Target, a NifU-type domain from a nitrogen-fixing bacterial protein: MREQVEKALDTVRPILQADGGYVELVNILPSGIVQVRMSGACKGCPMAQMTLKSSIERAVKKMVPGIKAVEAV
Starting binder, a nanobody: QVQLVESGGGLVQAGGSLRLSCAASGFTESRRMQGWYRQAPGKEREFVAAIDLIDGTTYYADSVKGRFTISRDNAKNTVYLQMNSLKPEDTAVYYCAVAVLRLRRGPRLDMYWGQGTQVTVSS

Folding the sequences together gives this model.
Amino acid sequence: MREQVEKALDTVRPILQADGGYVELVNILPSGIVQVRMSGACKGCPMAQMTLKSSIERAVKKMVPGIKAVEAV
Amino acid sequence: QVQLVESGGGLVQAGGSLRLSCAASGFTESRRMQGWYRQAPGKEREFVAAIDLIDGTTYYADSVKGRFTISRDNAKNTVYLQMNSLKPEDTAVYYCAVAVLRLRRGPRLDMYWGQGTQVTVSS
Repeated sequence: MREQVEKALDTVRPILQADGGYVELVNILPSGIVQVRMSGACKGCPMAQMTLKSSIERAVKKMVPGIKAVEAV
Repeated sequence: QVQLVESGGGLVQAGGSLRLSCAASGFTESRRMQGWYRQAPGKEREFVAAIDLIDGTTYYADSVKGRFTISRDNAKNTVYLQMNSLKPEDTAVYYCAVAVLRLRRGPRLDMYWGQGTQVTVSS
């Protein structure tokens, strides 16, 4: 499961990197919640972070069965 | 040419209500998130509310939860902010904001801003 989630994150990493940002997989909870840390770009810009988080969540849920949500920590 | 047009601002007494509108046009890529920021004199621009235009998820700053409601009209490419139980501290210029994910060569996130509409809440 962790390897599948990393593969899903790779699909969105180019967008983050283009704006100087980064996403790190922190944990996958038994509940199906994936915790990520986003750093760099979009700090102090809540709407941009929300947009990226939503895009990440959609990609992970589509590619990895059993995932319920993605949370930023 | 991308345009964001805010309307609905004005002067209102404390406890009153206003509804802001933001009509979006000229976008060549799908808008992903649309919402509102505000800026009071002498303060930094702060997030107010946003709606995810794909799945309808809403987000609110703690200072406005329970009082403000964001909604959308997809047919008109317009997002609304219903502001109830207004307080003098809600006085600010309110800016419409849009986030677009560009997926072609050099993918990135772009932010677009409206010109702002004044909201003044008198005591």

NifU-type domains are best known for helping to assemble iron-sulfur clusters. The site lies on two helical stretches of the target and the loop between them. One stretch offers Thr11, Pro14, Ile15 and Ala18; the other runs from Pro46 to Arg58; the loop holds Cys42, Gly44 and Cys45. Most of this surface is greasy, with Met47 near its middle, but one edge is polar and charged: Ser54, Ser55 and Arg58. Residues are numbered sequentially along each chain, not by an antibody scheme.

The starting nanobody is the first template. Its framework residues Tyr37 and Phe47 rest on the target's Pro46 and Met47, its third loop (CDR3) covers the greasy middle, and its first two loops (CDR1 and CDR2) reach the polar edge. There, the binder's Arg32 sits close to the target's Arg58, two positive charges side by side.

Structures and outcomes alike are computed, not measured: each effect comes from comparing how a structure prediction model rates the interface before and after a change.

Do aspartate 55 to glutamate, leucine 101 to serine and leucine 109 to threonine together raise, lower or preserve predicted binding? In the template, Asp55 in CDR2 only grazes the target's Arg58. In CDR3, Leu101 lies against Ile15, and Leu109 is in contact with Ala48, Thr51 and Leu52.
Result: the mutant is predicted to lower it, plainly, and the template stays. The model no longer settles on a trustworthy placement, so there are no new contacts to read. Two greasy side chains become smaller, more polar ones on a greasy surface, which is a likely cost, though the three changes can't be separated.

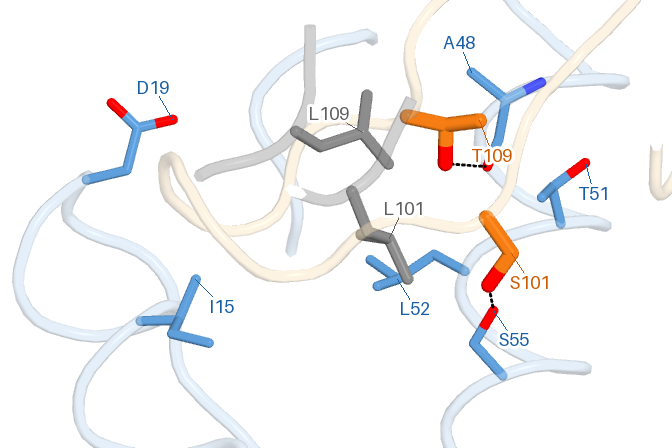
Leucine 109 to threonine and leucine 101 to serine, old side chains gray and new ones orange, beside the target's Ile15, Ala48, Thr51 and Leu52 in blue. These views use one predicted model apiece and draw its polar contacts as dashes; a bond that most other predictions lack is treated as absent in the text.

With alanine 97 to asparagine, is predicted binding tightened or loosened? Ala97 is a small CDR3 residue touching the target's Met47.
Result: tightened, by the look of the prediction, and by a large margin. This mutant becomes the template. Asn97 still lies against Met47, and elsewhere the binder's Arg32 gains a hydrogen bond to the target's Ser54. Asparagine's greater size may help it cover Met47, but the listed contacts explain only part of so large an effect.

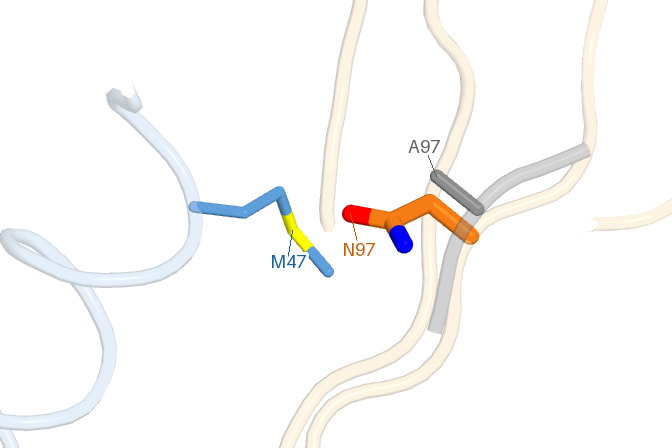
Alanine 97 to asparagine, next to the target's Met47.

Do isoleucine 54 to tryptophan, alanine 99 to asparagine and leucine 101 to isoleucine improve predicted binding, or are they a liability? Ile54 in CDR2 leans on the target's Arg58, while Ala99 and Leu101 in CDR3 both touch Thr51.
Result: as a set they are a predicted liability, a plain one, and the template is kept. Trp54 still covers Arg58, Asn99 reaches Met47 as well as Thr51, and Ile101 touches both Ile15 and Thr51. Against that, the binder's Arg32 loses its contacts with Thr51 and Ser54, and Met33 lets go of Met47. Losing that greasy contact may be part of the cost; no single change can be blamed.

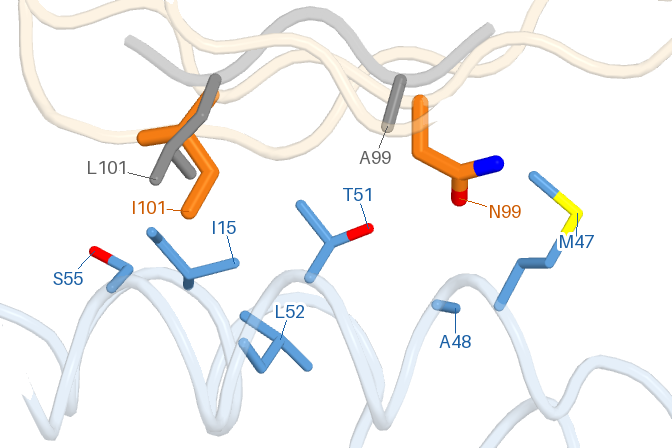
Leucine 101 to isoleucine and alanine 99 to asparagine, among the target's Ile15, Met47, Ala48 and Thr51.

How do alanine 99 to asparagine, leucine 101 to isoleucine and methionine 111 to glutamine change predicted affinity? The first two positions touch the target's Thr51, as before, and Met111, late in CDR3, rests on Met47.
Result: the mutant probably leaves it about unchanged, so the template stays as it is. Asn99 now forms hydrogen bonds to Thr51 and to the backbone of Ala48, and Ile101 touches Ile15 and Thr51. Gln111 makes only slight contact with the target, and Arg32 again loses its hold on Thr51 and Ser54. Gains and losses may roughly cancel.

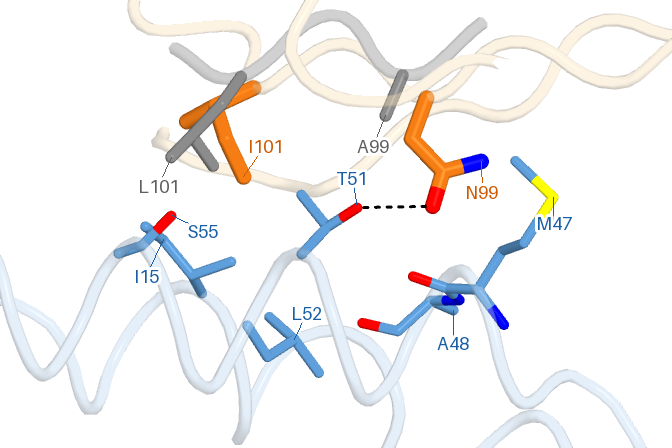
Leucine 101 to isoleucine and alanine 99 to asparagine, with the target's Ile15, Ala48 and Thr51 nearby.

Is the binder predicted to bind better or worse after asparagine 97 to serine, proline 107 to valine and arginine 108 to isoleucine? Asn97 covers the target's Met47, Pro107 sits on Pro14 and Ile15, and Arg108 merely brushes Ile15.
Result: much worse, according to the prediction, and the template is unchanged. The model gives no reliable placement for this mutant. Serine is smaller than asparagine and may cover Met47 less well, but the other two changes could matter just as much.

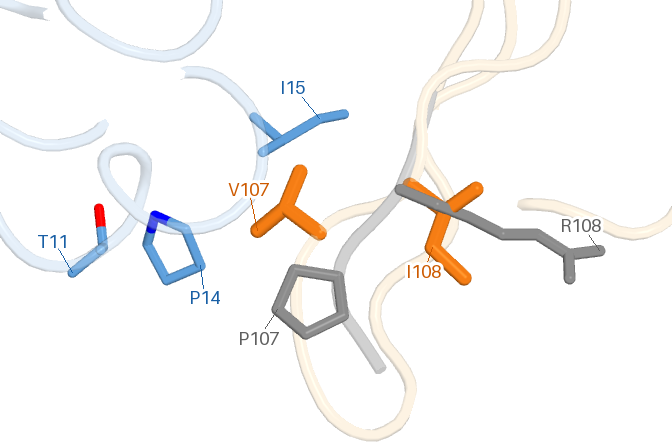
Proline 107 to valine and arginine 108 to isoleucine, facing the target's Thr11, Pro14 and Ile15.

Do arginine 32 to aspartate, alanine 99 to asparagine and leucine 103 to tyrosine raise, lower or preserve predicted binding? Arg32 in CDR1 lies on the target's Thr51 and Ser55 and hydrogen-bonds to Ser54, both to its side chain and to its backbone. Ala99 touches Thr51, and Leu103 has only marginal contact with Thr11, Val12 and Ser55.
Result: the mutant is predicted to raise it, plainly, and all three changes enter the template. Asp32 itself hardly meets the target. Asn99 hydrogen-bonds to Thr51 and to the backbone of Ala48, while Tyr103 lies on Ile15 and hydrogen-bonds to Ser55. The binder's Asp52 and Asp55 now form salt bridges with Arg58. Removing a positive charge from Arg58's neighborhood probably helps, though the credit is shared.

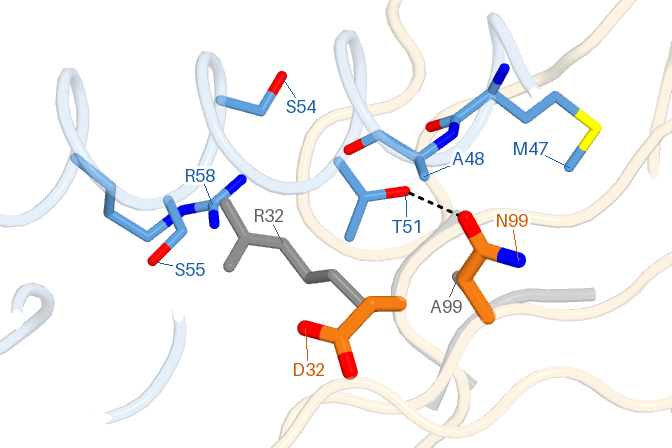
Arginine 32 to aspartate and alanine 99 to asparagine, around the target's Ala48, Thr51, Ser54 and Arg58.

With aspartate 52 to asparagine, asparagine 97 to threonine and arginine 102 to lysine, is predicted binding tightened or loosened? Asp52 in CDR2 hydrogen-bonds to the target's Ser54 and pairs with Arg58, Asn97 covers Met47, and Arg102 barely reaches Ile15.
Result: loosened, by the look of the prediction, and plainly so; the template holds. Asn52 keeps the hydrogen bond to Ser54 but has no charge to pair with Arg58, and Asp55 loses its salt bridge too. Thr97 still touches Met47, and Lys102 has no lasting contact. The lost charge pairing is a likely factor, but not an isolated one.

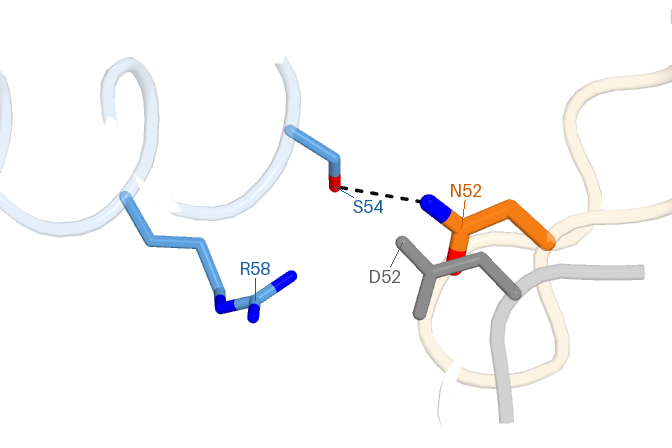
Aspartate 52 to asparagine, near the target's Ser54 and Arg58.

Does glutamine 34 to methionine improve predicted binding, or is it a liability? Gln34, in CDR1, has only a light touch on the target's Met47.
Result: it is a predicted liability, a plain one, and the template keeps its glutamine. Met34 touches Met47 just as lightly. The differences lie elsewhere: Asp55 loses its salt bridge with Arg58, and Leu101 and Tyr103 both come off Ile15. Why a change at position 34 should do this is not clear from the contacts.

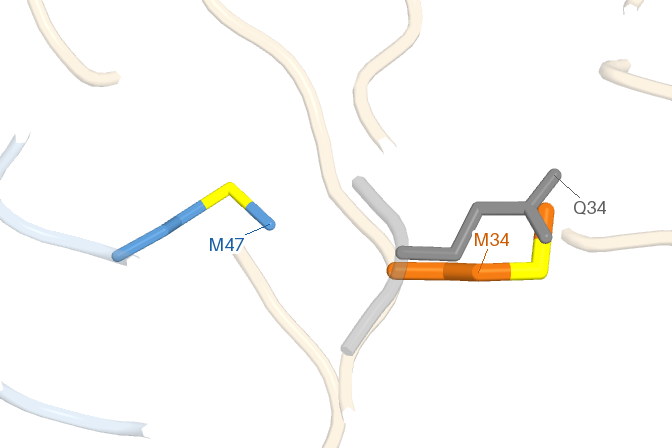
Glutamine 34 to methionine, beside the target's Met47.

How does leucine 101 to isoleucine, on its own, change predicted affinity? Leu101 lies against the target's Ile15 and Thr51.
Result: it probably lowers it, plainly, and leucine stays in the template. Ile101 keeps Thr51 but not Ile15; Tyr103 also leaves Ile15, and Asp55 loses its salt bridge with Arg58. The two side chains match in size and greasiness, so the drop more likely reflects lost contact around Ile15 than a change in polarity.

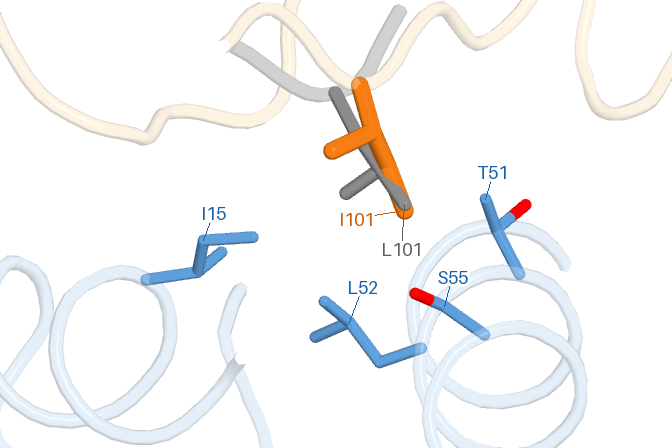
Leucine 101 to isoleucine, with the target's Ile15, Thr51 and Leu52 around it.

Is the binder predicted to bind better or worse after glycine 35 to lysine, aspartate 52 to threonine and tyrosine 59 to glycine? Gly35 grazes the target's Met47, Asp52 holds Ser54 and Arg58, and Tyr59 in CDR2 rests on Met50 and hydrogen-bonds to Ser54.
Result: far worse, the model predicts, and the template is untouched. No dependable placement emerges. Glycine in place of Tyr59 removes an entire aromatic side chain, and with it the means to make those contacts, but the other two changes may contribute as well.

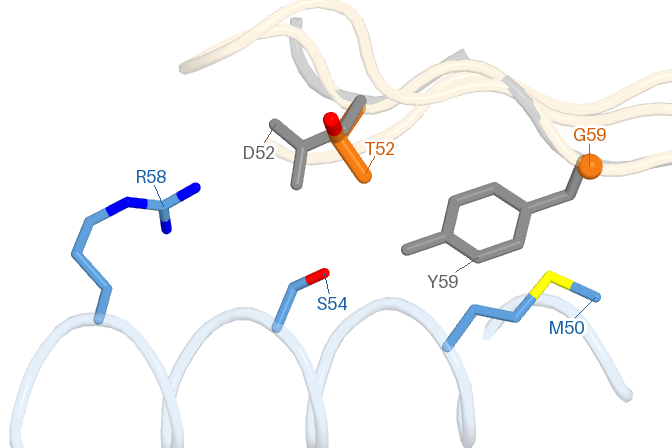
Aspartate 52 to threonine and tyrosine 59 to glycine, laid onto the earlier design's pose, near the target's Met50, Ser54 and Arg58.

Does asparagine 99 to arginine raise, lower or preserve predicted binding? Asn99 touches the target's Thr51 and hydrogen-bonds both to it and to the backbone of Ala48.
Result: it is predicted to lower it, by a large margin, so asparagine remains in the template. The mutant has no placement the model trusts. Arginine is much larger and carries a charge, and it probably does not fit where the compact asparagine does.

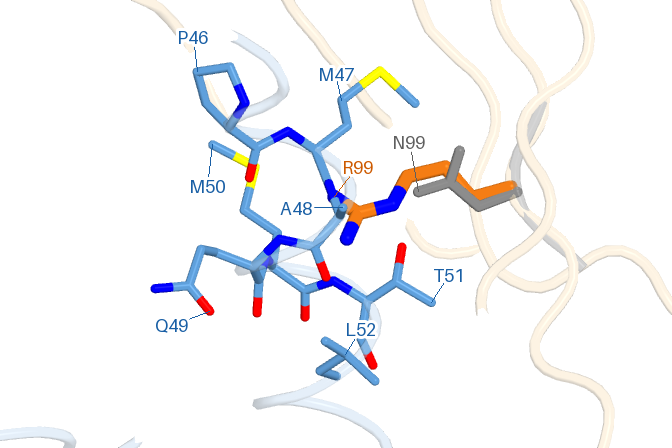
Asparagine 99 to arginine, laid onto the earlier design's pose, among the target's Met47, Ala48 and Thr51.

With isoleucine 54 to methionine, is predicted binding tightened or loosened? Ile54 leans on the target's Arg58.
Result: loosened, the prediction suggests, and plainly; the template keeps isoleucine. Met54 rests on Arg58 just as Ile54 does, and no other contact differs. Both side chains are greasy, so the contacts offer no explanation.

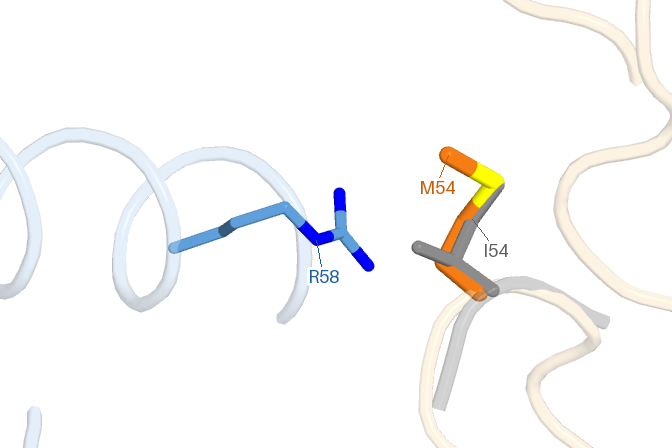
Isoleucine 54 to methionine, against the target's Arg58.

Do aspartate 52 to tyrosine, isoleucine 54 to tryptophan and arginine 104 to threonine improve predicted binding, or are they a liability? Asp52 hydrogen-bonds to the target's Ser54 and pairs with Arg58, Ile54 lies on Arg58, and Arg104 in CDR3 has no lasting contact.
Result: together they improve predicted binding, plainly, and all three join the template. Tyr52 rests on Ser54 and Arg58 and hydrogen-bonds to Ser55, while Trp54 covers Arg58. Thr104 stays out of contact. The price is the salt bridges of Asp52 and Asp55 with Arg58 and Tyr103's hydrogen bond to Ser55. Large aromatic side chains often sit well against arginine, which may outweigh the loss, but the three changes are not separated.

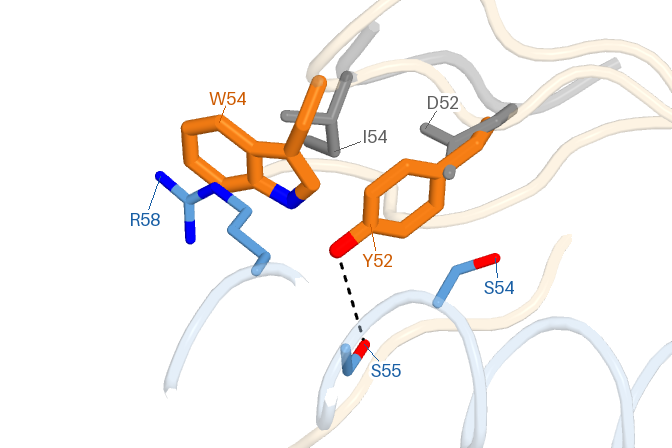
Aspartate 52 to tyrosine and isoleucine 54 to tryptophan, over the target's Ser54, Ser55 and Arg58.

How does tryptophan 54 to arginine change predicted affinity? Trp54 lies over the target's Arg58.
Result: it probably lowers it, and by a lot, so tryptophan stays in the template. Arg54 still touches Arg58, but now like charge faces like charge. Tyr52 also loses its hydrogen bond to Ser55, and the binder's Asp55 comes near the target's Glu57, a second unfavorable pairing. Charge repulsion is the likely reason.

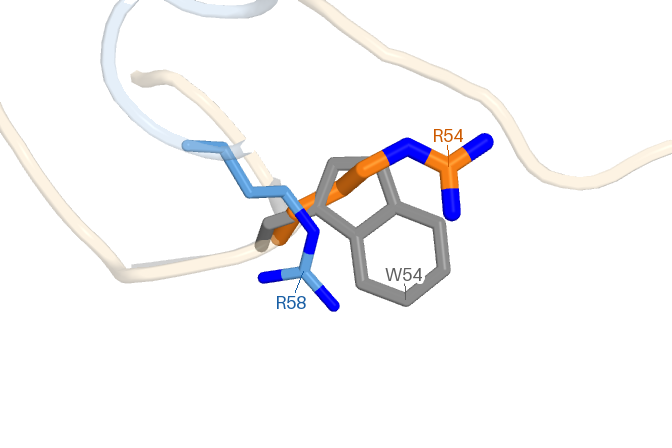
Tryptophan 54 to arginine, facing the target's Arg58.

Is the binder predicted to bind better or worse after tyrosine 103 to histidine, arginine 108 to lysine and leucine 109 to asparagine? Tyr103 rests on the target's Ile15, Arg108 only skims it, and Leu109 is in contact with Ala48, Thr51 and Leu52.
Result: much worse, as predicted, and the template carries on. The model finds no convincing placement. Asparagine puts a polar group where leucine met a largely greasy patch, a plausible cost, though not one that can be told apart from the other changes.

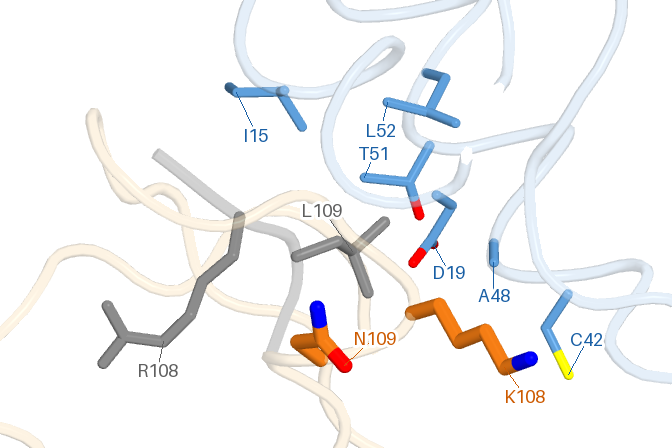
Leucine 109 to asparagine and arginine 108 to lysine, laid onto the earlier design's pose, near the target's Ile15, Ala48, Thr51 and Leu52.

Do methionine 33 to histidine, tryptophan 54 to glutamine and tyrosine 59 to glycine raise, lower or preserve predicted binding? Met33 in CDR1 nestles against the target's Met47, Met50 and Thr51, Trp54 covers Arg58, and Tyr59 touches Met50 and hydrogen-bonds to Ser54.
Result: the mutant is predicted to lower it, heavily, and the template remains. Its placement is too uncertain to read. Three sizeable contact residues are replaced at once, and the likely loss of greasy and aromatic surface can't be assigned to any one of them.

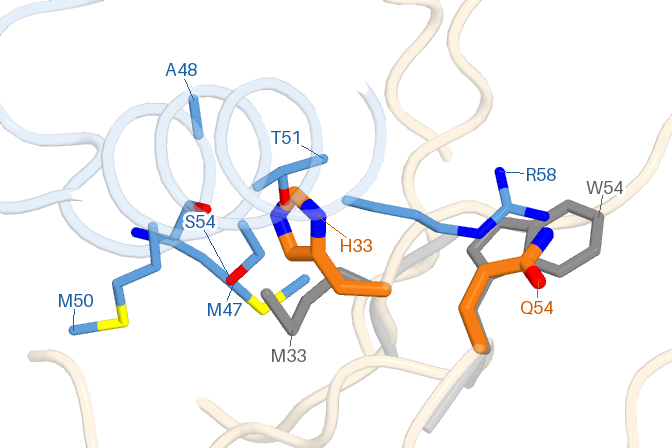
Methionine 33 to histidine and tryptophan 54 to glutamine, laid onto the earlier design's pose, near the target's Met47, Met50, Thr51 and Arg58.

With alanine 50 to glutamate, asparagine 99 to tyrosine and leucine 109 to isoleucine, is predicted binding tightened or loosened? Ala50 in CDR2 touches the target's Met47, Asn99 hydrogen-bonds to Thr51 and the backbone of Ala48, and Leu109 contacts Ala48, Thr51 and Leu52.
Result: loosened, by the look of the prediction, and strongly; the template is kept. Again no firm placement results. Glutamate sets a larger, charged side chain against greasy Met47, which probably hurts, but its share of the damage is unknown.

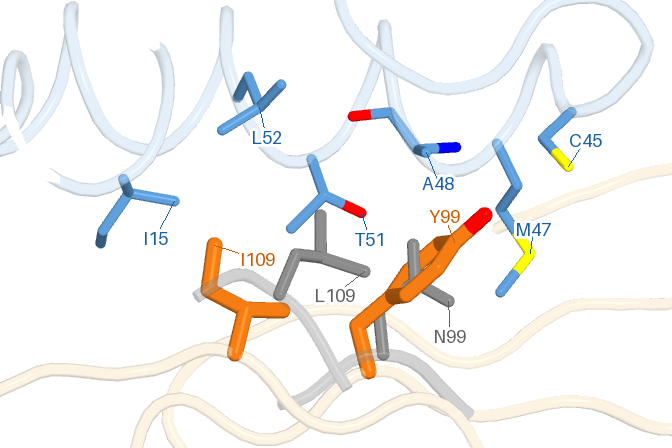
Leucine 109 to isoleucine and asparagine 99 to tyrosine, laid onto the earlier design's pose, among the target's Met47, Ala48, Thr51 and Leu52.

Does glycine 35 to proline improve predicted binding, or is it a liability? Gly35, in CDR1, makes only slight contact with the target's Met47.
Result: it is a predicted liability, and a large one, so glycine stays. The model has no confidence in where this mutant sits. Proline is bulkier and stiffens the chain, so it may disturb the loop itself more than any direct contact.

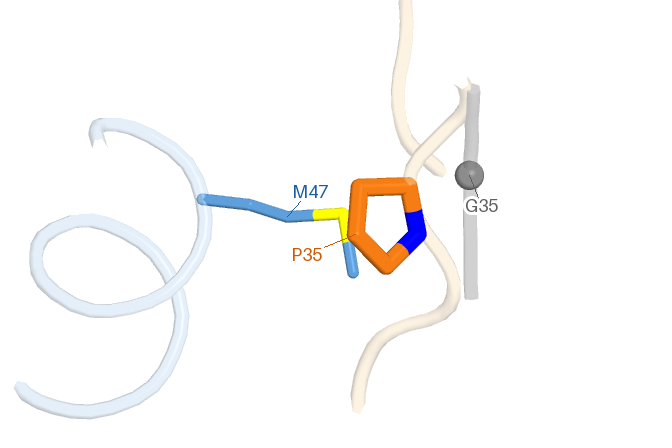
Glycine 35 to proline, laid onto the earlier design's pose, beside the target's Met47.

The best design overall is therefore the template set by the mutant with Tyr52, Trp54 and Thr104. It also carries Asp32, Asn97, Asn99 and Tyr103 from earlier steps, and it is predicted to be far better than the starting nanobody.
Final binder: QVQLVESGGGLVQAGGSLRLSCAASGFTESRDMQGWYRQAPGKEREFVAAIYLWDGTTYYADSVKGRFTISRDNAKNTVYLQMNSLKPEDTAVYYCNVNVLRYTRGPRLDMYWGQGTQVTVSS

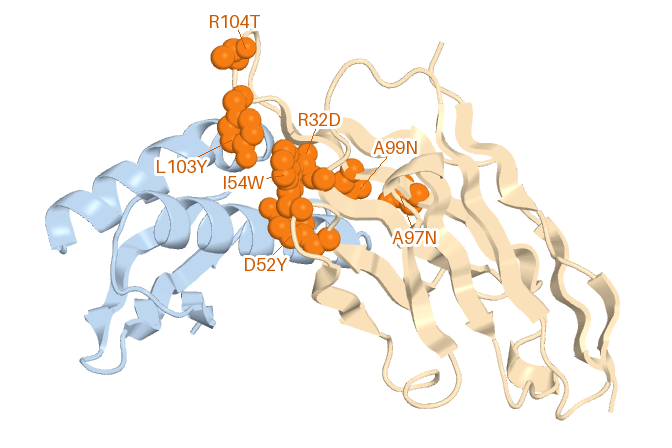
The whole final complex, target in pale blue and binder in pale orange, with the side chains that differ from the start shown as orange spheres.

What does this target want from a binder? The predictions favor a greasy center with a neat polar fringe. Around the target's Met47, Met50 and Thr51, the binder's Met33, Tyr37, Phe47 and Ala50 form the base, and Leu109 extends it over Ala48 and Leu52. Every replacement tried at 33, 50 or 109 sits in a losing set, so keeping these residues is the cautious choice, not a proven need.

Position 97 gives the clearest predicted gain: asparagine beats alanine on its own, while serine and threonine appear only in losing sets. At 99, asparagine's record depends on its company, with one worse, one neutral and one better result, but it brings hydrogen bonds in the final design. Arginine there is strongly disfavored by itself, and tyrosine fails as part of a set. Near the target's Ile15, leucine at 101 is preferred to isoleucine when tested alone, and Tyr103 and Pro107 add contact.

Next to the target's Arg58, the predictions favor avoiding positive charge: arginine at 54 is heavily penalized, and the set that replaces Arg32 with aspartate gains. Tyrosine at 52 and tryptophan at 54 serve well together, yet tryptophan also appears in an earlier losing set, so its own value is unsettled. Tyr59 is best kept, since both sets that remove it fall far.

Finally, light contact does not mean freedom to change. Gln34 and Gly35 scarcely touch the target, yet methionine at 34 and proline at 35 are each predicted to weaken binding, the proline severely.